The target is a BspA family leucine-rich repeat surface protein from Campylobacter concisus, or possibly one domain of it.

Target sequence: MVIFTPKTKKDLENLVVNPDINLVEIDVTNITDMSFLFKDSKRENFDGIEEWNVSNVIDMKEIFYGCQNFNQDISLWDVSKVKDMTNAFAFTNFNQDLSSWKLDSIEKIVNADPFLGNSSMKQEFKPSPFNKAGFSSNNINKL

Starting nanobody, numbered sequentially along the chain: EVQLVESGGGLVQAGGSLRLSCVASGIIIEDHMMAWYRQPPGNERDWVATIRDGHTGYADSVKGRFTVSRDNAKNTLYLQMNSLEPEDTATYYCWDLDSAIWGQGTLVTVSS

The predicted pose of the binder on its target:
């Protein structure tokens, strides 16, 4: 049941830092900037985040950076407007199949590996363009 | 003028250990996202390990055998490589994501 409809990034940040707020209670449809949202979060329960409507989000830079407990299946997220996913899953144990994601608007590819420092993510689970052989060599994306 | 200089490579028998160093000059790397990559002979560079702000991550092929660390007082990144295998033979490169600078590389040869 939705209870909160934050209008700004800051209002959303204030909600998610409270571990007692169930993420399903938050309607994020109005949010375009989710950069750093769960950076270094110690939240244990991410239930409901799968249902978030992120179709208007532009920026997911470092959204789960260092978030060791995050492993929810967000494969159904519409990420088609996201322009920046730099380090989005860096230093996490995240390992869900994102190969179906369509990153049609991605602008940050060079030095922008979402999974750098992730010890768990299978190569076959990574979405294009971040799934290409040689992607990480010489710090340039050879697509 | 920014430089990353790797050292500590060499010839080692399988099962042995080496510690690589990457000394940074012209920048302070304390807050930087730093990585080790390796390029096996005739192959592309592969990710090995990454460190930032006390977080570390490792490729599956080196997990449990290699440890990345940083000494901020010496502005130096380290890679401790234990239980070395012939497949670890490569030129190892230090990478600073924040400045987009590579080191020149140090060769590690693991003999069977």
């Amino acid at each position: 049941m939705v209870i909160f409809t934050p209008k700004t990034k800051k209002d959303l940040e204030n909600l998610v830092v409270n571990p007692d707020i169930n993420l399903v209670e938050i309607d994020v449809t109005n949010i375009t900037d989710m950069s750093f949202l769960f950076k270094d979060s110690k939240r244990e329960n991410f239930d409901g985040i799968e249902e978030w409507n992120v179709s208007n989000v532009i920026d997911m830079k470092e959204i789960f950076y260092g978030c060791q407990n995050f492993n929810q299946d967000i494969s159904l997220w519409d990420v088609s407007k996201v322009k920046d996913m730099t380090n989005a899953f860096a230093f996490t144990n995240f390992n869900q199949d994102l190969s179906s994601w369509k990153l049609d608007s991605i602008e940050k590819i060079v030095n922008a590996d979402p999974f750098l420092g992730n010890s768990s993510m299978k190569q076959e689970f990574k979405p294009s363009p971040f799934n290409k052989a040689g992607f990480s060599s010489n710090n340039i994306n050879k697509l | 003028e920014v430089q990353l200089v790797e050292s500590g490579g060499g010839l080692v028998q399988a099962g042995g250990s080496l510690r690589l160093s990457c000394v940074a000059s012209g920048i302070i790397i304390e807050d930087h996202m730093m990585a080790w990559y390796r390029q096996p002979p005739g192959n592309e560079r592969d990710w090995v390990a990454t460190i930032r702000d006390g977080h570390t991550g490792y490729a599956d092929s080196v997990k449990g055998r290699f440890t990345v660390s940083r000494d901020n007082a010496k502005n130096t990144l380290y890679l401790q490589m234990n239980s070395l295998e012939p497949e670890d033979t490569a030129t190892y490169y230090c990478w600073d994501l924040d400045s987009a600078i590579w080191g020149q590389g140090t060769l590690v040869t693991v003999s069977s």

All structures and binding effects here are computed, and would have to be confirmed by experiment.

## Variant 1: R52K/Y58W

Both mutations lie in CDR2. Binder R52 forms a salt bridge with target E62 and rests against target Y65 and F91, near the like charge of K39. Binder Y58 makes a backbone hydrogen bond to target S119.

For this variant, the predicted interface is far worse, and the starting design remains the incumbent. No reliable binding geometry emerges, so contacts cannot show which mutation is responsible.

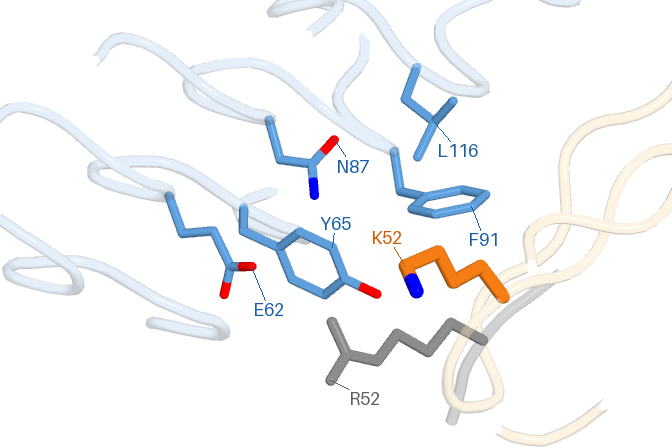
R52K beside target E62, Y65 and F91, with the old side chain gray, the new one orange and target residues blue. Here and below, any dashes link polar atoms that lie close in one sampled model; the text follows the consensus of the predictions, so the two can differ.

## Variant 2: T50V/L97Q

In CDR2, T50 lies against target F91, L116 and G117. In CDR3, L97 only grazes target N87, N111 and L116.

Predicted binding is up, and T50V/L97Q becomes the incumbent. V50 keeps the contacts with F91 and L116, while Q97 settles against N111 and hydrogen-bonds to its backbone and to N87. Binder Y58 loses its bond to target S119. Valine plausibly suits its hydrophobic neighbours, and the glutamine amide reaches polar partners that leucine cannot satisfy, but their contributions are not separated.

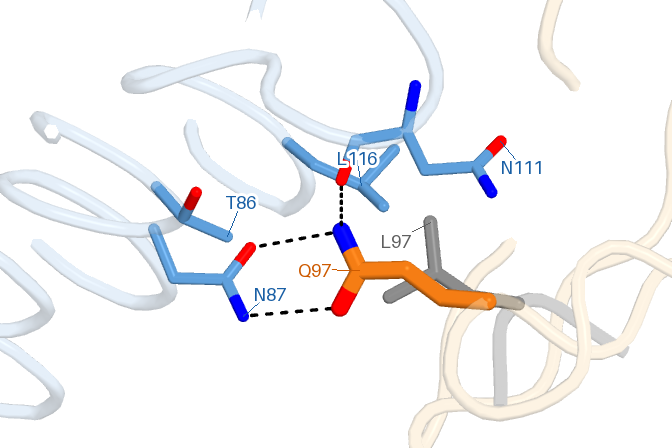
L97Q among target T86, N87, N111 and L116.

## Variant 3: G57Y/A100H

G57 in CDR2 makes marginal contact with target F91 and G117, as does A100 in CDR3 with target N111 and L143.

The double change severely hurts predicted binding and is discarded. The nanobody cannot be placed on the target with confidence. An aromatic ring may need more room than position 57 offers, although the histidine could also contribute.

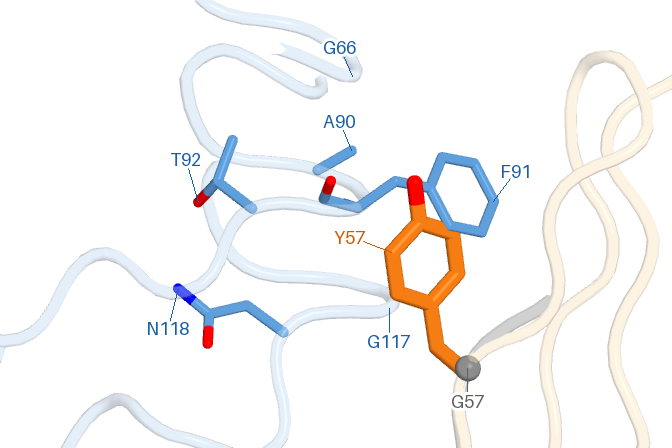
G57Y, with the variant laid onto the earlier design's pose, near target A90, F91, G117 and N118.

## Variant 4: G57L

Here binder G57, at the edge of target F91 and G117, is replaced on its own.

The variant is predicted to bind far worse, so the incumbent stands. L57 touches target G117, N118 and S119, binder W95 gains contact with target L116, and binder Q97 adds a backbone hydrogen bond to target N111. In the binder's framework, however, W47 loses target G117 and K63 loses its hydrogen bond to target S119. The leucine seems to make room for itself by shifting the surrounding interface, at a cost its new contacts do not repay.

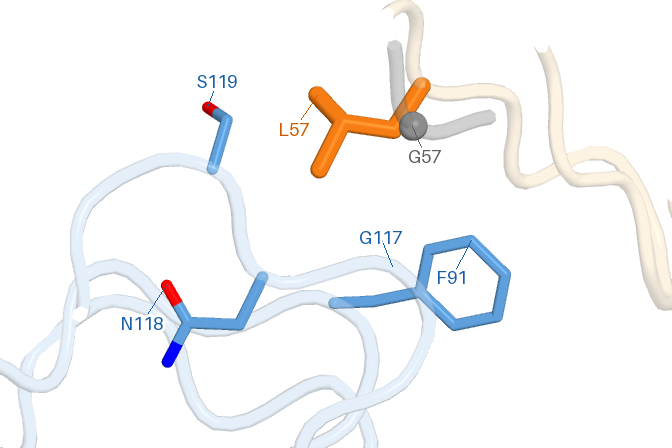
G57L with target F91, G117, N118 and S119.

## Variant 5: I51L

I51 in CDR2 only brushes target F91, and leucine moves its side-chain branch without changing its size.

Predicted binding is flat, and the mutation is not kept. L51 is just as peripheral to F91, which suggests that this side chain contributes little to recognition.

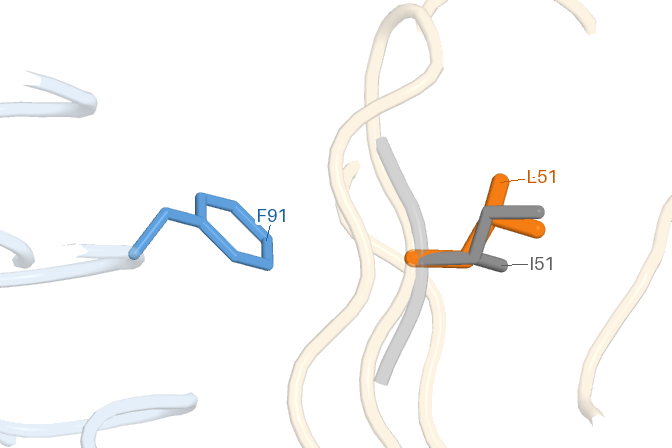
I51L next to target F91.

## Variant 6: G57A

This mutation adds a methyl group to binder G57, which has only faint contact with target F91 and G117.

The change helps predicted binding, making T50V/G57A/L97Q the incumbent. A57 sits against both target residues. Around it, binder W47 gains contact with target N118, binder V50 reaches G117, and binder D60 hydrogen-bonds to target S119. A methyl probably fills a small gap that leucine overfills, and alanine may also steady the backbone relative to glycine.

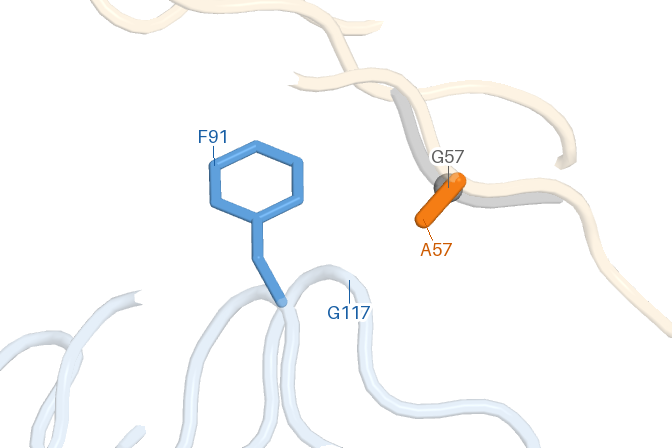
G57A with target F91 and G117.

## Variant 7: A57Y

Binder A57, now seated against target F91 and G117, becomes tyrosine.

The modelled interface is far worse, and alanine stays. No dependable bound arrangement is found. Because tyrosine is the only mutation, it is enough to disrupt this design, consistent with a space too shallow for a ring.

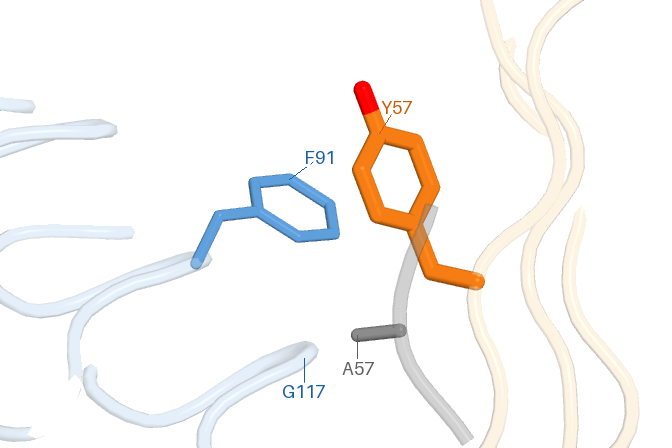
A57Y near target F91 and G117.

## Variant 8: A100Q

A100 in CDR3 scarcely reaches target N111. Glutamine gives it a longer, polar side chain.

Computed binding is essentially level, leaving the incumbent in place. Q100 still only skims N111, and binder W102 loses contact with target S137. Unlike the glutamine at binder position 97, this one apparently finds no hydrogen-bond partner on the target.

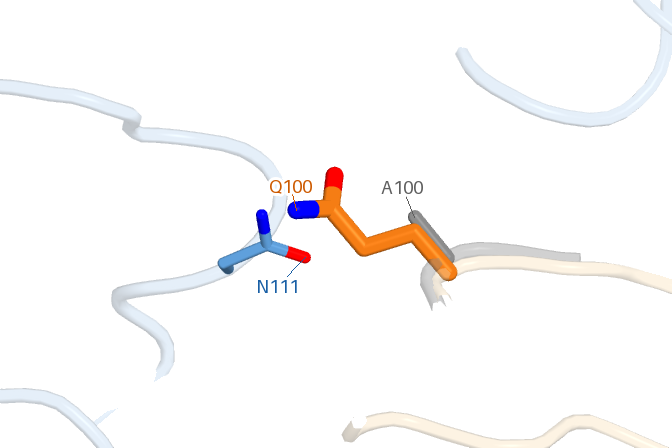
A100Q beside target N111.

## Variant 9: V50G/A57V

Binder V50 contacts target F91, L116 and G117, and binder A57 shares F91 and G117. The mutations remove one side chain and enlarge the other.

The change is predicted to hurt binding greatly and is dropped. With no credible pose, any explanation is tentative: glycine may leave a hydrophobic cavity, the branched valine may crowd position 57, or both.

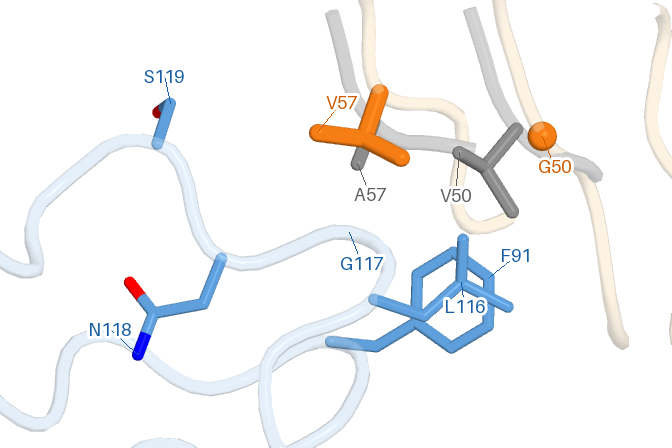
V50G and A57V with target F91, L116, G117, N118 and S119.

## Variant 10: I51V/R52G

Binder I51 lies at the margin of target F91. Binder R52 pairs with target E62 and leans on target Y65 and F91, close to the positive K39.

The variant is expected to bind about as well as the incumbent, which is retained. V51 remains marginal, and G52 loses the salt bridge and most of the aromatic contact. Meanwhile, binder D53 gains a backbone hydrogen bond to Y65, and binder H55 and W102 reach target G66 and N138, respectively. These gains, with relief of the repulsion from K39, may offset the loss. The salt bridge thus appears dispensable in this setting.

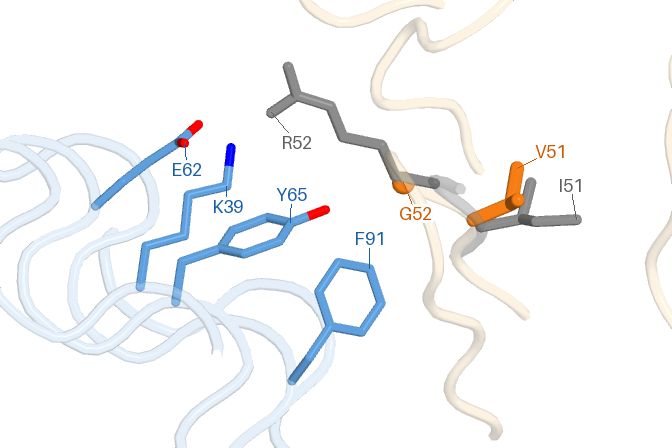
I51V and R52G with target K39, E62, Y65 and F91.

## Variant 11: A57Q/W95D

Binder A57 fits against target F91 and G117, while W95 in CDR3 lies across target N111 and L116.

Predicted binding is sharply down, and neither mutation is kept. Q57 retains the alanine's contacts and extends to target S119, which loses its hydrogen bond with binder D60. D95 trades the tryptophan's packing for a hydrogen bond to target N138. Binder Q97 gains contact with L116, and binder W102 moves from target S137 to N138. Crowding at position 57 and loss of the large ring at 95 are both plausible causes.

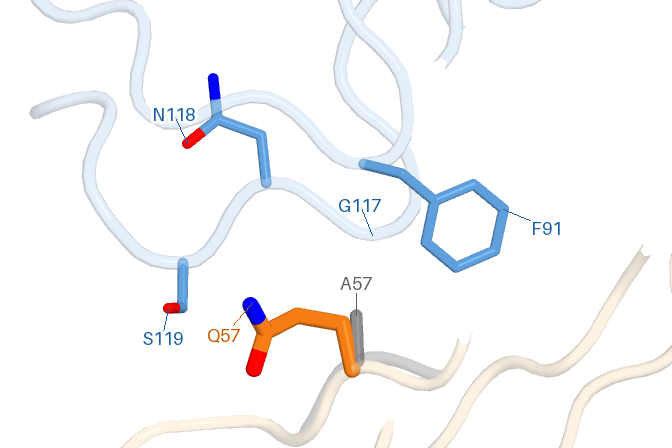
A57Q with target F91, G117, N118 and S119.

## Variant 12: R52M/Q97H

Binder R52 supplies the salt bridge to target E62 and contacts target Y65 and F91. Binder Q97 hydrogen-bonds to target N87 and the backbone of target N111.

This change does heavy damage to predicted binding and is set aside. M52 keeps the aromatic contacts without the charge pair, and H97 holds on to N111 but not N87. Binder Y37 and W102 also lose target S136 and S137, respectively. The rigid histidine ring may be unable to span both of glutamine's partners, though the methionine could equally be at fault.

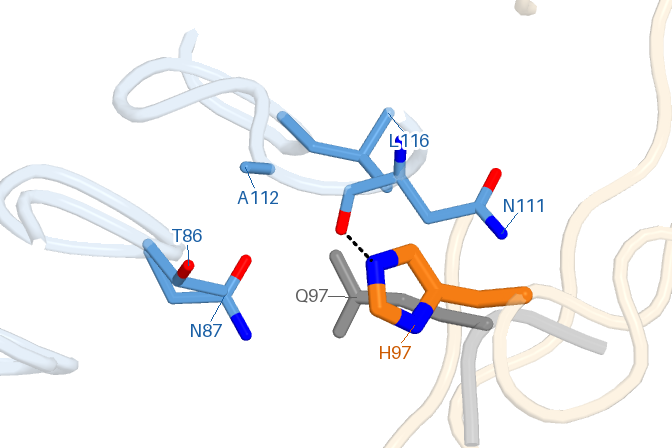
Q97H among target T86, N87, N111, A112 and L116.

## Variant 13: I51L/R52L

Leucines replace binder I51, which hardly meets target F91, and binder R52, which engages target E62, Y65 and F91.

The variant binds far worse in the prediction, and the incumbent holds. L51 stays peripheral, while L52 touches Y65 and F91 without a salt bridge. Binder W95 gains a hydrogen bond to target N111, and binder Y37 loses target S136. Since I51L alone is neutral in an earlier background, R52L is the likelier cause. Lost charge cannot be the whole reason, given the tolerance of glycine. Perhaps a hydrophobic side chain shields E62 from water, or prevents an adjustment that glycine permits.

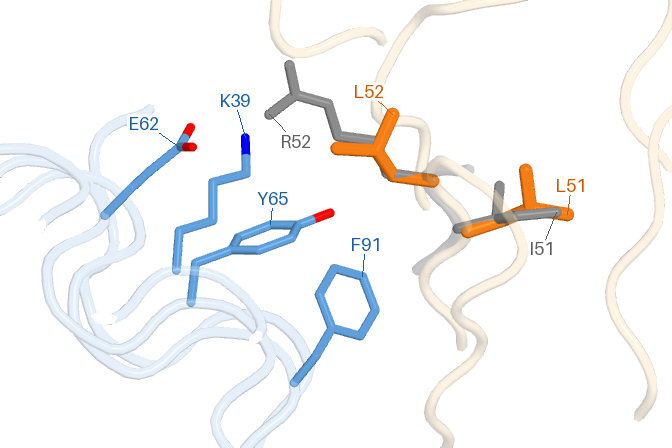
I51L and R52L with target K39, E62, Y65 and F91.

## Variant 14: A59Y/Q97H

A59 in CDR2 lightly touches target S119, and binder Q97 links target N87 and N111.

Modelled binding falls steeply, so the pair is rejected. Y59 makes no persistent target contact. H97 again keeps N111 but lacks the bond to N87, and binder Y37 and W102 again lose target S136 and S137. The recurrence casts suspicion on histidine, although neither variant containing it isolates its effect.

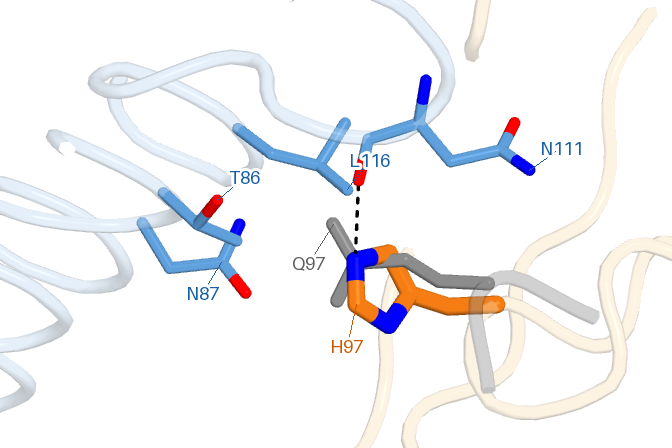
Q97H with target T86, N87, N111 and L116.

## Variant 15: D53E

D53 in CDR2 has no stable contact with the target. Glutamate carries the same charge one methylene farther out.

The change is neutral for predicted binding and is not adopted. E53 forms a salt bridge with target K39 but also approaches the negative target D40, and binder W102 loses target S137. Attraction and repulsion may roughly cancel on this patch of mixed charge.

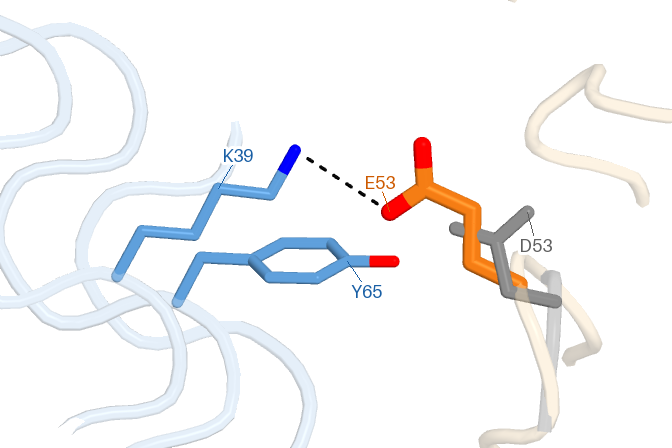
D53E near target K39 and Y65.

## Variant 16: I51L/A59D

Binder I51 and A59 make only glancing contact with target F91 and S119, respectively.

The predicted interface is much the same, and the incumbent is unchanged. L51 and D59 remain as loosely engaged as the residues they replace. The added carboxylate probably stays in solvent, where it costs and contributes little.

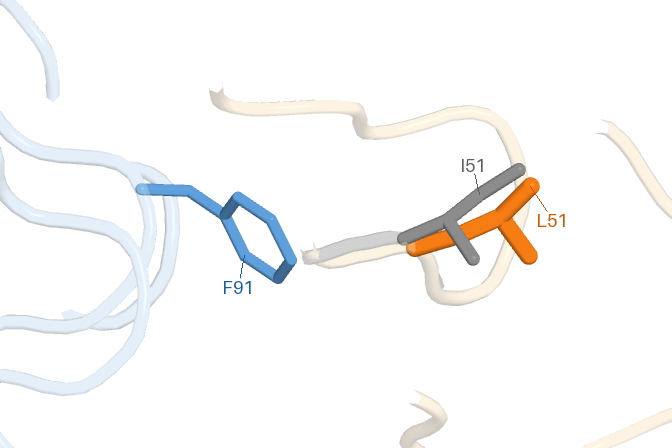
I51L beside target F91.

## Variant 17: I51T

Binder I51, on the fringe of target F91, becomes the smaller, more polar threonine.

Expected binding is flat, and isoleucine is retained. T51 has similarly little contact with F91, while binder Y37 loses target S136 with no evident penalty. Position 51 seems indifferent to modest changes in size and polarity.

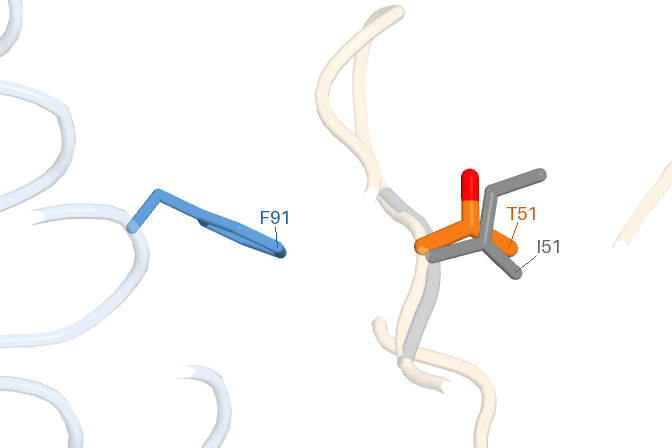
I51T next to target F91.

## Variant 18: V50I/T56N

In CDR2, V50 nestles against target F91, L116 and G117, whereas T56 merely grazes F91.

The change hurts predicted binding, though less than the earlier losses, and is not carried forward. I50 keeps F91 and L116 but not G117, and N56 remains marginal. Binder W47 loses target L116 and N118, and binder D60 loses its bond to target S119, although binder R45 gains a backbone hydrogen bond to target S137. Isoleucine's extra carbon may push the target's L116–S119 loop away from the framework, but a role for T56N cannot be excluded.

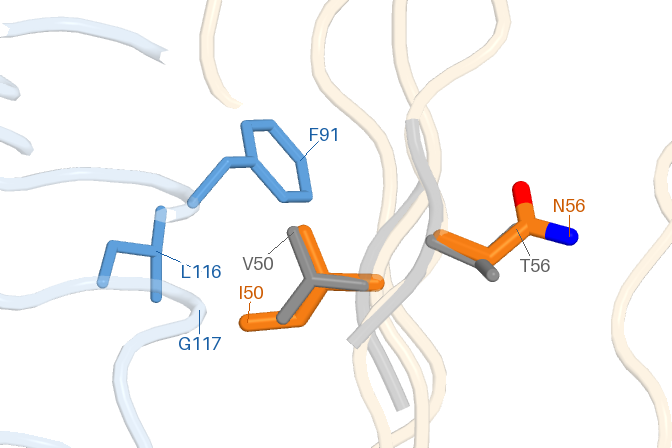
V50I and T56N with target F91, L116 and G117.

## The final design and what the predictions favor

The best design is variant 6, T50V/G57A/L97Q. It is predicted to bind far better than the starting nanobody, and its interface is modelled with confidence.

Final sequence: EVQLVESGGGLVQAGGSLRLSCVASGIIIEDHMMAWYRQPPGNERDWVAVIRDGHTAYADSVKGRFTVSRDNAKNTLYLQMNSLEPEDTATYYCWDQDSAIWGQGTLVTVSS

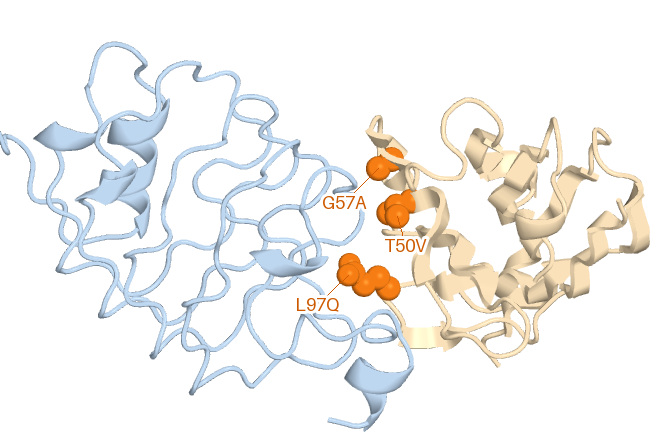
The final complex, with the target pale blue, the binder pale orange and the side chains that differ from the start as orange spheres.

The predictions favor a closely fitted hydrophobic surface over target F91, L116 and G117, supplied by binder M33, W47, V50, A57 and W95. The clearest preference is for alanine at 57, which improves on glycine, whereas leucine and tyrosine are strongly disfavored. Valine at 50 and tryptophan at 95 also appear worth keeping, though that evidence comes from paired mutations.

Around this core, the favored design meets polar groups with polar partners. Binder Q97, likewise tested only in pairs, bonds to both target N87 and the N111 backbone. Binder H55 bonds to target D40, and framework residues D60 and K63 to target S119. At binder position 52, arginine pairs with target E62 and glycine is tolerated alongside I51V, but leucine and methionine appear only in much poorer variants.

The mutations tried at binder positions 51, 53, 59 and 100 offer no predicted gain. Above all, the predictions argue against added bulk facing target F91 and the L116–S119 loop, where a larger side chain can gain contacts of its own while unsettling those of its neighbours.